# A nanobody interface with the copper chaperone NosL

The starting design was a nanobody modelled against the copper chaperone NosL from the Bacteroidota/Chlorobiota group. The structures were computed, not measured, so every effect on binding should be read as a prediction.

Target sequence: MKKVRNRMILLLLAAAMGLTNSACSTDPEEINFGVDQCSLCRMNISEHRFGAEIVTKKGKIFKYDAAECMLNALSLGNVNYNDAAGFYVIDASNPKQLTEGVTASYLISEKLPSPMGANLSAYSKRSDAEVKQKEHGGELKSWEDLLVKFKVR

Starting nanobody: QVQLQESGGGSVQPGGSLTLSCAASGYTNSVYVFGWFRQAPGKENEGVAAILDYFDFTTYADSVKGRFTISRDNAKDTVYLRMNSLKPEDTAIYYCASSKVPKGTGYTYEYWGQGTQVTVSS

Co-folded model of the target and the binder:
Amino acid sequence: MKKVRNRMILLLLAAAMGLTNSACSTDPEEINFGVDQCSLCRMNISEHRFGAEIVTKKGKIFKYDAAECMLNALSLGNVNYNDAAGFYVIDASNPKQLTEGVTASYLISEKLPSPMGANLSAYSKRSDAEVKQKEHGGELKSWEDLLVKFKVR
Amino acid sequence: QVQLQESGGGSVQPGGSLTLSCAASGYTNSVYVFGWFRQAPGKENEGVAAILDYFDFTTYADSVKGRFTISRDNAKDTVYLRMNSLKPEDTAIYYCASSKVPKGTGYTYEYWGQGTQVTVSS
Repeated sequence: MKKVRNRMILLLLAAAMGLTNSACSTDPEEINFGVDQCSLCRMNISEHRFGAEIVTKKGKIFKYDAAECMLNALSLGNVNYNDAAGFYVIDASNPKQLTEGVTASYLISEKLPSPMGANLSAYSKRSDAEVKQKEHGGELKSWEDLLVKFKVR
Repeated sequence: QVQLQESGGGSVQPGGSLTLSCAASGYTNSVYVFGWFRQAPGKENEGVAAILDYFDFTTYADSVKGRFTISRDNAKDTVYLRMNSLKPEDTAIYYCASSKVPKGTGYTYEYWGQGTQVTVSS
């Protein structure tokens, strides 16, 4: 009786751990700068402070050279907003590192040009965006502000 | 159906300038991406610059940034590549390409011009 119960508990724990490990394949891929190409414009993604990625619910990955390129793709219906499992942007204060786009803080500043010309940078920490705003001027934006600005809704 | 025709290629000395033109016909009210690509001898085709005609957003390869400018004239359905401070490594056949932006999928460039030669040498 005890041996059978302990084996059932171990099997249930192993199944739970296996299910959690094998069911989650919507994690973002690292952007391979200088090699990966923007899914919208097909240019190499090379600027380490910029970049974006969509992971779809089916696990497809679309990479972009800038957050504005990703927002354009959503606006034009190239990728449907509701098909996405996650939106990711490069943190301009931690080059090459993706962060969640929905919770990021954004700065539009003419003194901080971005690859597609929207002058849009993203930050995982609002305090980093505020420092850049004080240094360079511009307007802080939320994800929702950008969805409105780029007519994604 | 979109048709693309490049012009403006030629030979220049290092430091010189050229402007390439791409005349697009059959253009509809759809949103298009226009790109300039180049193929140097013995090399793969590479993207040089692109413009998304709806937002007028532009992007450039690192090797040409600050030297090349892509632009368009919607009234004439013409896309331009202004090339300044030309270097020998810019020698290539330059192609204009375009695609209608599809819904619900990624895309590749559907329409290609025949190319125009740019040669940069002493």

Numbering is sequential along each chain, and residues belong to the nanobody unless marked as the target's. In CDR2, F57 lay against target E68, N72, M116, A118 and F150. CDR3 made backbone hydrogen bonds with target G77 and N78 and reached the target loop containing L40, C41 and R42. Each mutant was compared with the parent sequence, the best design up to that point.

## The target's L40 loop and neighboring helices

The first mutant changed A to G at position 50 and F to S at position 55. A50 had contacted target M43, and F55 target N72. The pair was predicted to weaken binding. No reliable pose emerged, so the loss of nonpolar surface was only a possible explanation.

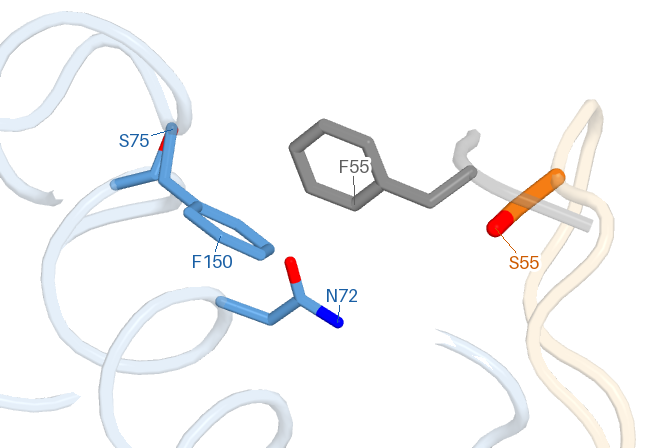
F to S at position 55, overlaid on the earlier pose near target N72, S75 and F150, with the old side chain gray, the new orange and target residues blue. These views use one predicted model apiece and draw its polar contacts as dashes; the text counts only contacts that most of the models share.

Next came Y to Q at position 32, V to I at position 33 and E to R at position 110. V33 had grazed target L40 and C41, while the others lacked steady contacts. Predicted affinity was much higher, and this became the parent sequence. I33 packed against target C41, Q32 brushed target L76, and R110 found no steady partner. Isoleucine's extra carbon may have improved the fit, although no substitution was tested alone.

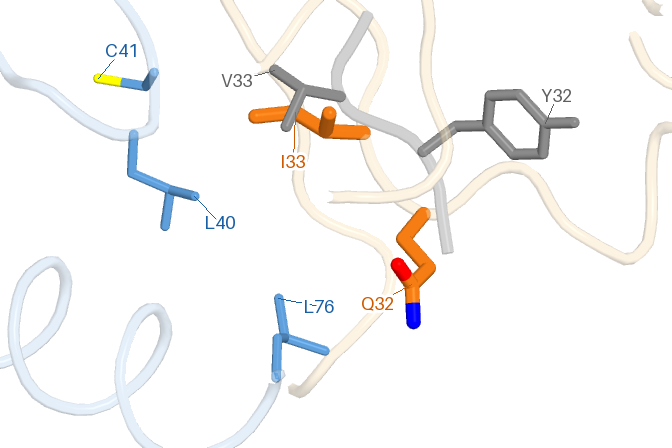
V to I at position 33 and Y to Q at position 32, with target L40, C41 and L76.

A to F at position 50 was paired with F to W at position 57. A50 had lightly touched target C41 and M43, and F57 had occupied its site around target M116. The calculation strongly disfavored this mutant. It could not be placed confidently, though the larger rings may have crowded the interface.

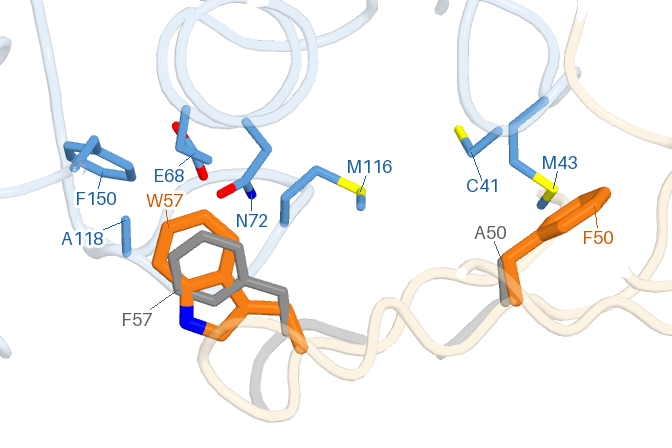
F to W at position 57 and A to F at position 50, with target C41, M43, M116 and F150.

Another mutant combined I to V at position 33, F to G at position 55 and G to N at position 104. I33 had contacted target C41, F55 target F150, and G104 the backbone of target G77 and N78. It was expected to be a weaker binder. V33 only grazed target L40, G55 lost contact, and N104 bonded to target N78 and N80. Reduced nonpolar packing plausibly contributed.

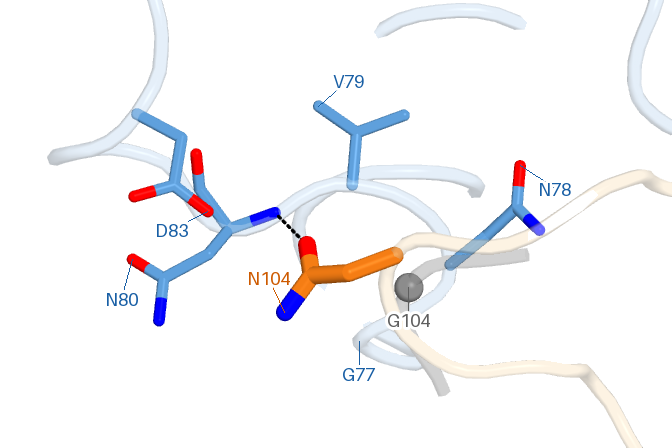
G to N at position 104, with target G77, N78 and N80.

## The surface around target L76 and N78

Y to P at position 54 came with Y to E at position 107. In the parent sequence, Y54 had rested on target K151, and Y107 had skimmed target N78. These substitutions were predicted to strengthen binding and were carried forward. P54 lightly touched target N72 and L76, while backbone hydrogen bonds joined E107 to target N78 and D53 to target N72. Both loops may have settled into better positions.

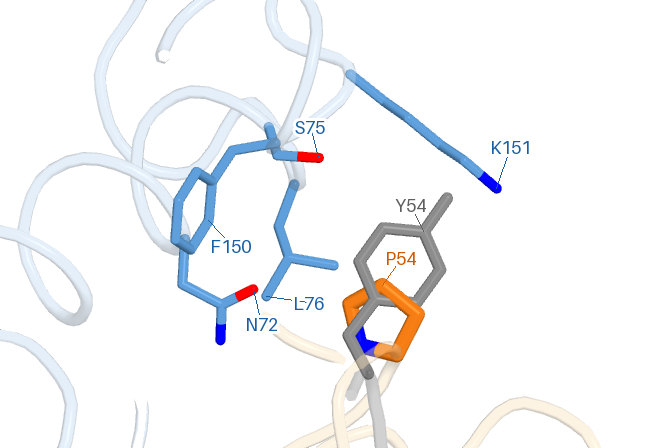
Y to P at position 54, with target N72, L76 and K151.

The following mutant changed K to R at position 103 and Y to S at position 109. K103 had contacted target G77, while Y109 had packed against target R42 and bonded to the target C41 backbone. Predicted affinity was lower. R103 added a hydrogen bond to the target L76 backbone, but S109 had no steady contact, probably because serine lacked tyrosine's reach.

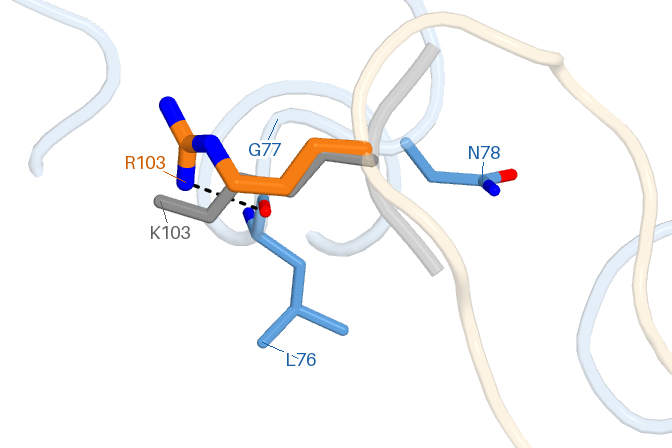
K to R at position 103, with target L76, G77 and N78.

I to F at position 33 accompanied F to W at position 55. I33 had brushed target L40 and C41, and F55 had leaned on target F150. Together they were predicted to diminish binding sharply. F33 met target L40, but W55 had no steady partner, and F57 lost target E68 and A118. The added bulk may have displaced CDR2.

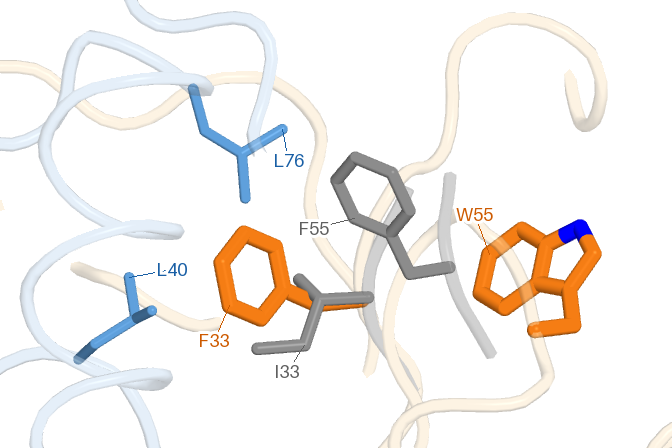
F to W at position 55 and I to F at position 33, with target L40 and L76 and the old binder overlaid on the new pose.

## The CDR2 and CDR3 contact surfaces

D to E at position 53 was combined with T to K at position 108. D53 had made a backbone hydrogen bond to target N72, while T108 had packed against target L40 and bonded to its backbone. A much weaker binder was expected. E53 preserved its bond, but K108 lost contact, suggesting that a long, charged chain could not replace threonine's compact hydroxyl and methyl groups.

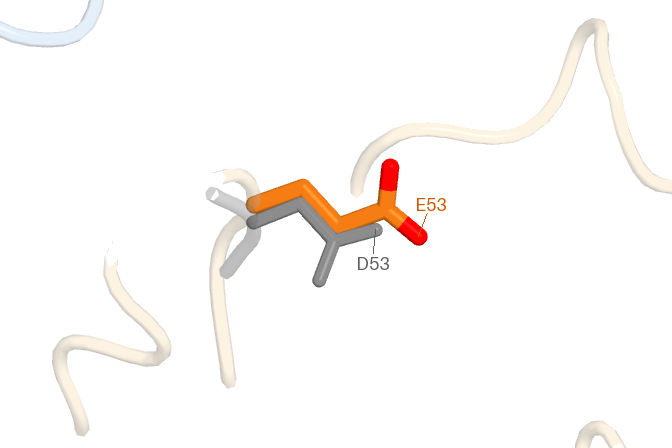
D to E at position 53, with no target residue near enough to draw.

The next substitutions were L to I at position 52, F to I at position 55 and G to R at position 106. L52 had contacted target L40 and M116, F55 target F150, and G106 the target N78 backbone. Predicted affinity fell steeply. I52 retained only target L40, and I55 moved to target N72 and L76. R106 reached target S39, R42, I61 and F62 but lost target N78. The new contacts apparently could not offset disruption of both loops.

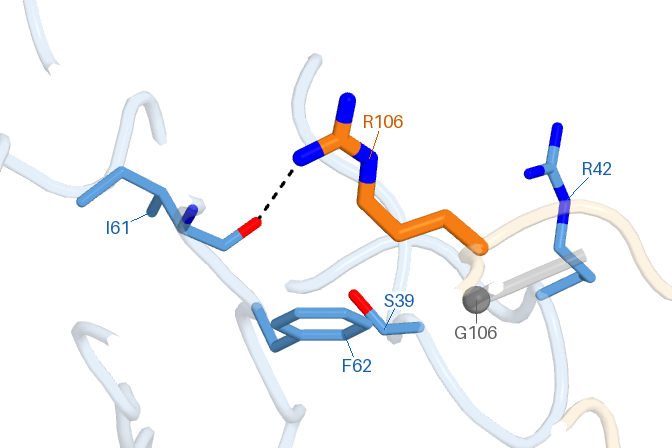
G to R at position 106, with target S39, R42, I61 and F62 and the old binder overlaid on the new pose.

F to L at position 55 and F to Q at position 57 replaced rings that had both touched target F150. This mutant was disfavored by the calculation. L55 made no steady contact, and Q57 exchanged broad packing for a hydrogen bond to target N72. A flexible amide probably covered this partly nonpolar surface less well.

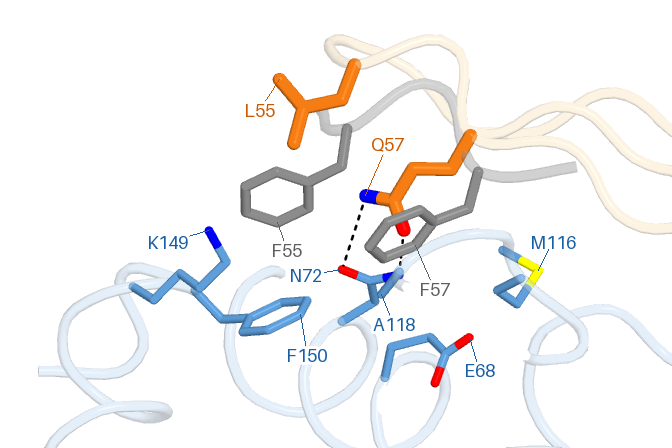
F to Q at position 57 and F to L at position 55, with target N72, M116 and F150.

L to G at position 52 was joined by G to H at position 106. L52 had lain against target L40 and M116, and G106 had bonded to target N78. Binding was predicted to weaken greatly. G52 lost contact, while H106 rested on target F62 without the backbone bond. Removing leucine may have left a gap, and histidine may have restricted a turn that glycine allowed.

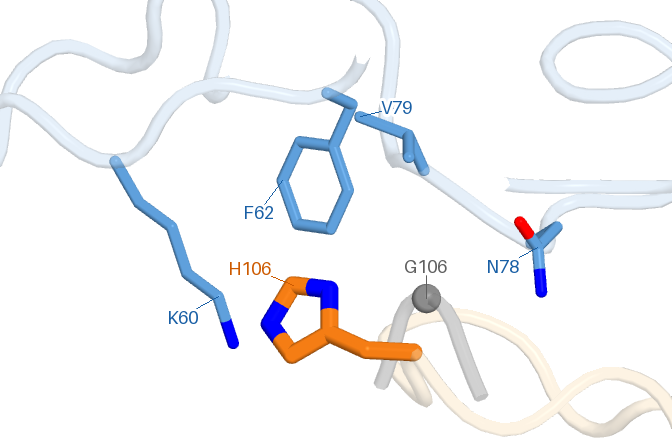
G to H at position 106, with target K60, F62 and N78.

One mutant carried T to V at position 58, G to R at position 104 and G to E at position 106. T58 had grazed target P115 through G117. Both glycines had bonded to the target N78 backbone, and G104 also to target G77. The combination was heavily disfavored by the calculation. V58 kept similar contacts, while salt bridges linked R104 to target D83 and E106 to target K60. These seemed a poor exchange for the lost backbone pairing.

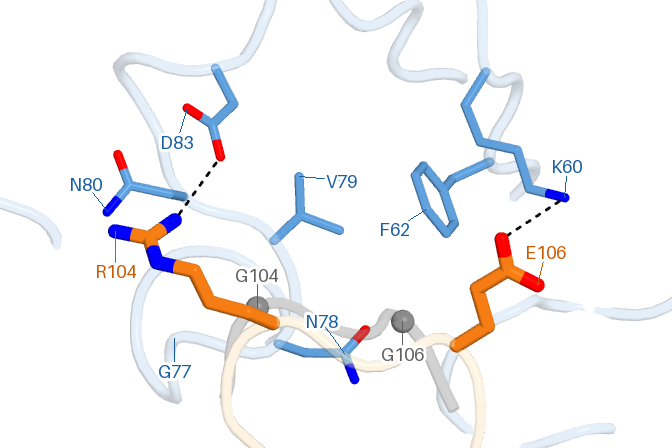
G to R at position 104 and G to E at position 106, with target K60, N78 and D83.

F to G at position 55 came with T to D at position 108, replacing residues that had contacted target F150 and L40, respectively. Predicted affinity was far lower. G55 had no steady partner, and D108 traded threonine's contacts for a salt bridge with target R42. Charge pairing again appeared insufficient to replace close packing and hydrogen bonding.

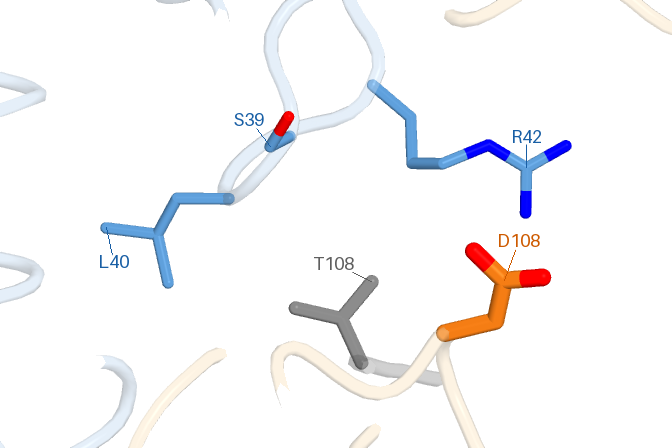
T to D at position 108, with target S39, L40 and R42.

## Around target R42, L76 and M116

P to L at position 54 was paired with S to I at position 99. P54 had only skimmed target N72 and L76, and S99 had lacked steady contact. The pair was predicted to boost binding and entered the parent sequence. L54 packed against target L76, and I99 against target C41 and R42. Either or both may have filled unused space with nonpolar surface, outweighing losses that included the bond between D53 and target N72.

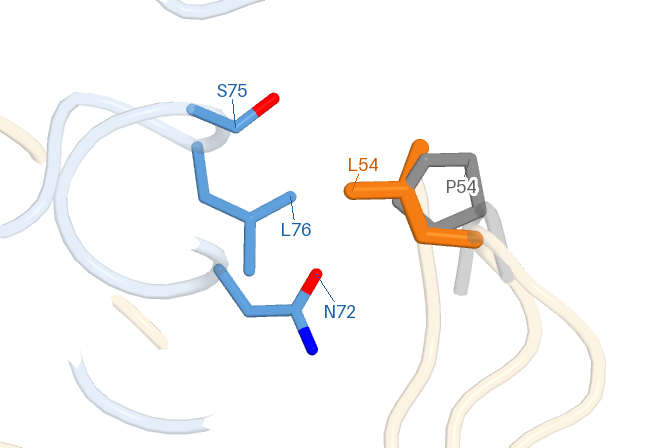
P to L at position 54, with target N72, S75 and L76.

Then came I to F at position 33, L to P at position 52 and F to A at position 57. I33 had contacted target L40, L52 target N72 and M116, and F57 its original site. This mutant was expected to bind far more weakly. F33 reached target L40, C41 and M116, but P52 lost contact and A57 merely grazed target M116. Stripping the CDR2 surface was the likely cost.

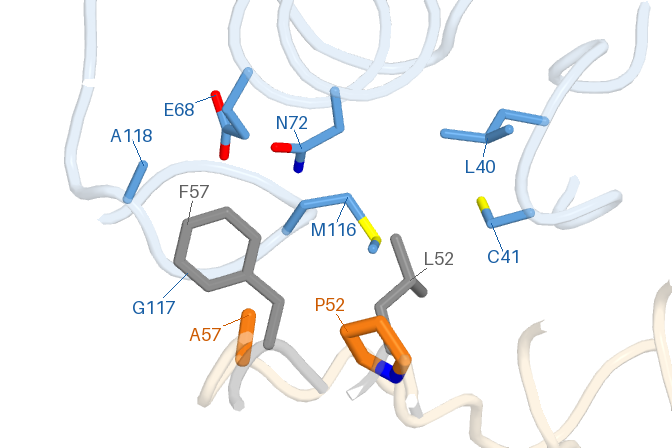
F to A at position 57 and L to P at position 52, with target L40, N72, M116 and A118.

F to Y at position 57 accompanied R to E at position 110. F57's contacts had included target N72, and R110 had lain against target R42 despite their like charges. The substitutions were predicted to diminish binding. E110 formed a salt bridge with target R42, but Y57 lost target N72, and T108 lost its contacts with target L40 and R42. These disturbances may have outweighed the better charge match.

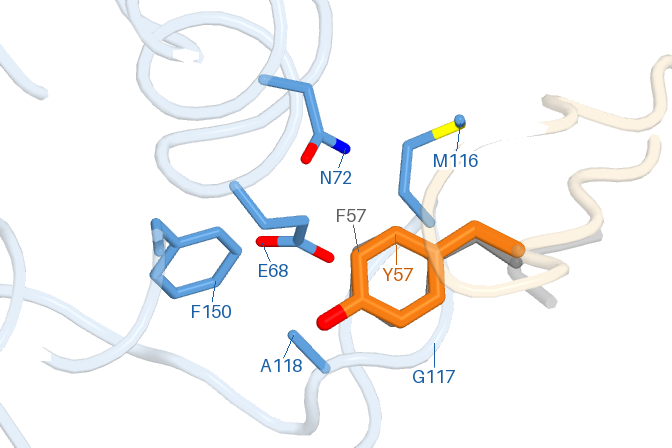
F to Y at position 57, with target E68, N72, M116 and F150.

A further mutant combined F to L at position 57, E to W at position 107 and R to A at position 110. F57 had filled its usual site, E107 had formed a salt bridge with target K60, and R110 had contacted target R42. Predicted affinity dropped. L57 missed target N72 and F150, W107 kept a backbone bond to target N78 without the salt bridge, and A110 scarcely reached target R42. Any of these losses could have contributed.

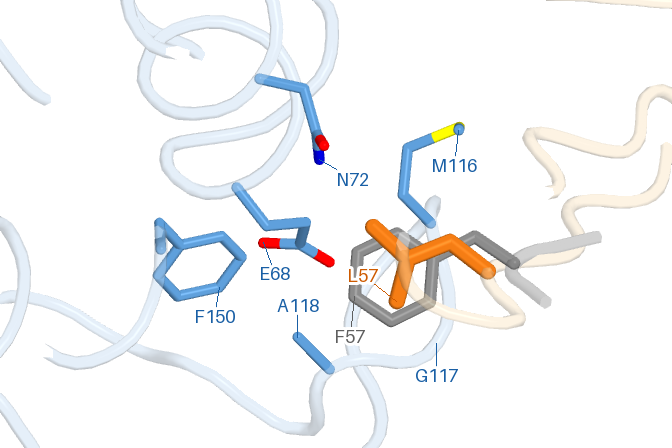
F to L at position 57, with target E68, N72, M116 and F150.

## The interface as a whole

The best design was the mutant that introduced L54 and I99, which also inherited Q32, I33, E107 and R110. Its predicted affinity was much higher than that of the starting nanobody.

Final nanobody: QVQLQESGGGSVQPGGSLTLSCAASGYTNSVQIFGWFRQAPGKENEGVAAILDLFDFTTYADSVKGRFTISRDNAKDTVYLRMNSLKPEDTAIYYCASIKVPKGTGETYRYWGQGTQVTVSS

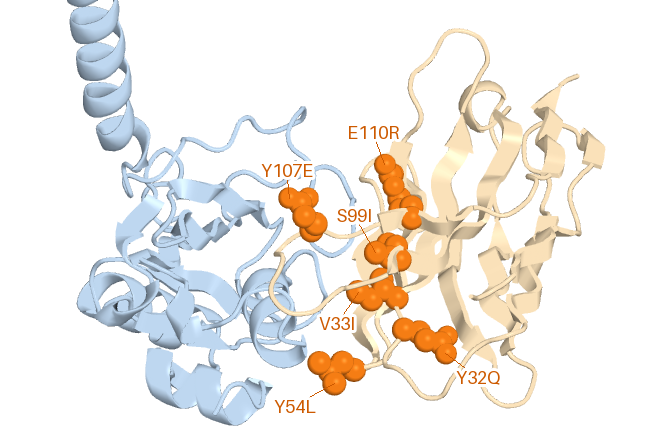
The final complex, with the target pale blue, the binder pale orange and side chains that differ from the start as orange spheres.

Because substitutions always came in groups, individual preferences remained inferences. In CDR2, the predictions favored phenylalanines at positions 55 and 57 against target N72 and F150, with L52 beside target M116 and alanine at position 50. Branched nonpolar side chains at positions 33, 54 and 99 suited target L40, L76 and C41, respectively.

In CDR3, the predictions favored glycines at positions 104 and 106 for backbone pairing with target N78, glutamate at 107 near target K60, threonine at 108 against target L40, and arginine at 110. They disfavored combinations that replaced either CDR2 phenylalanine, put aromatic rings at positions 33 or 50, or gained salt bridges at the expense of packing and backbone hydrogen bonds.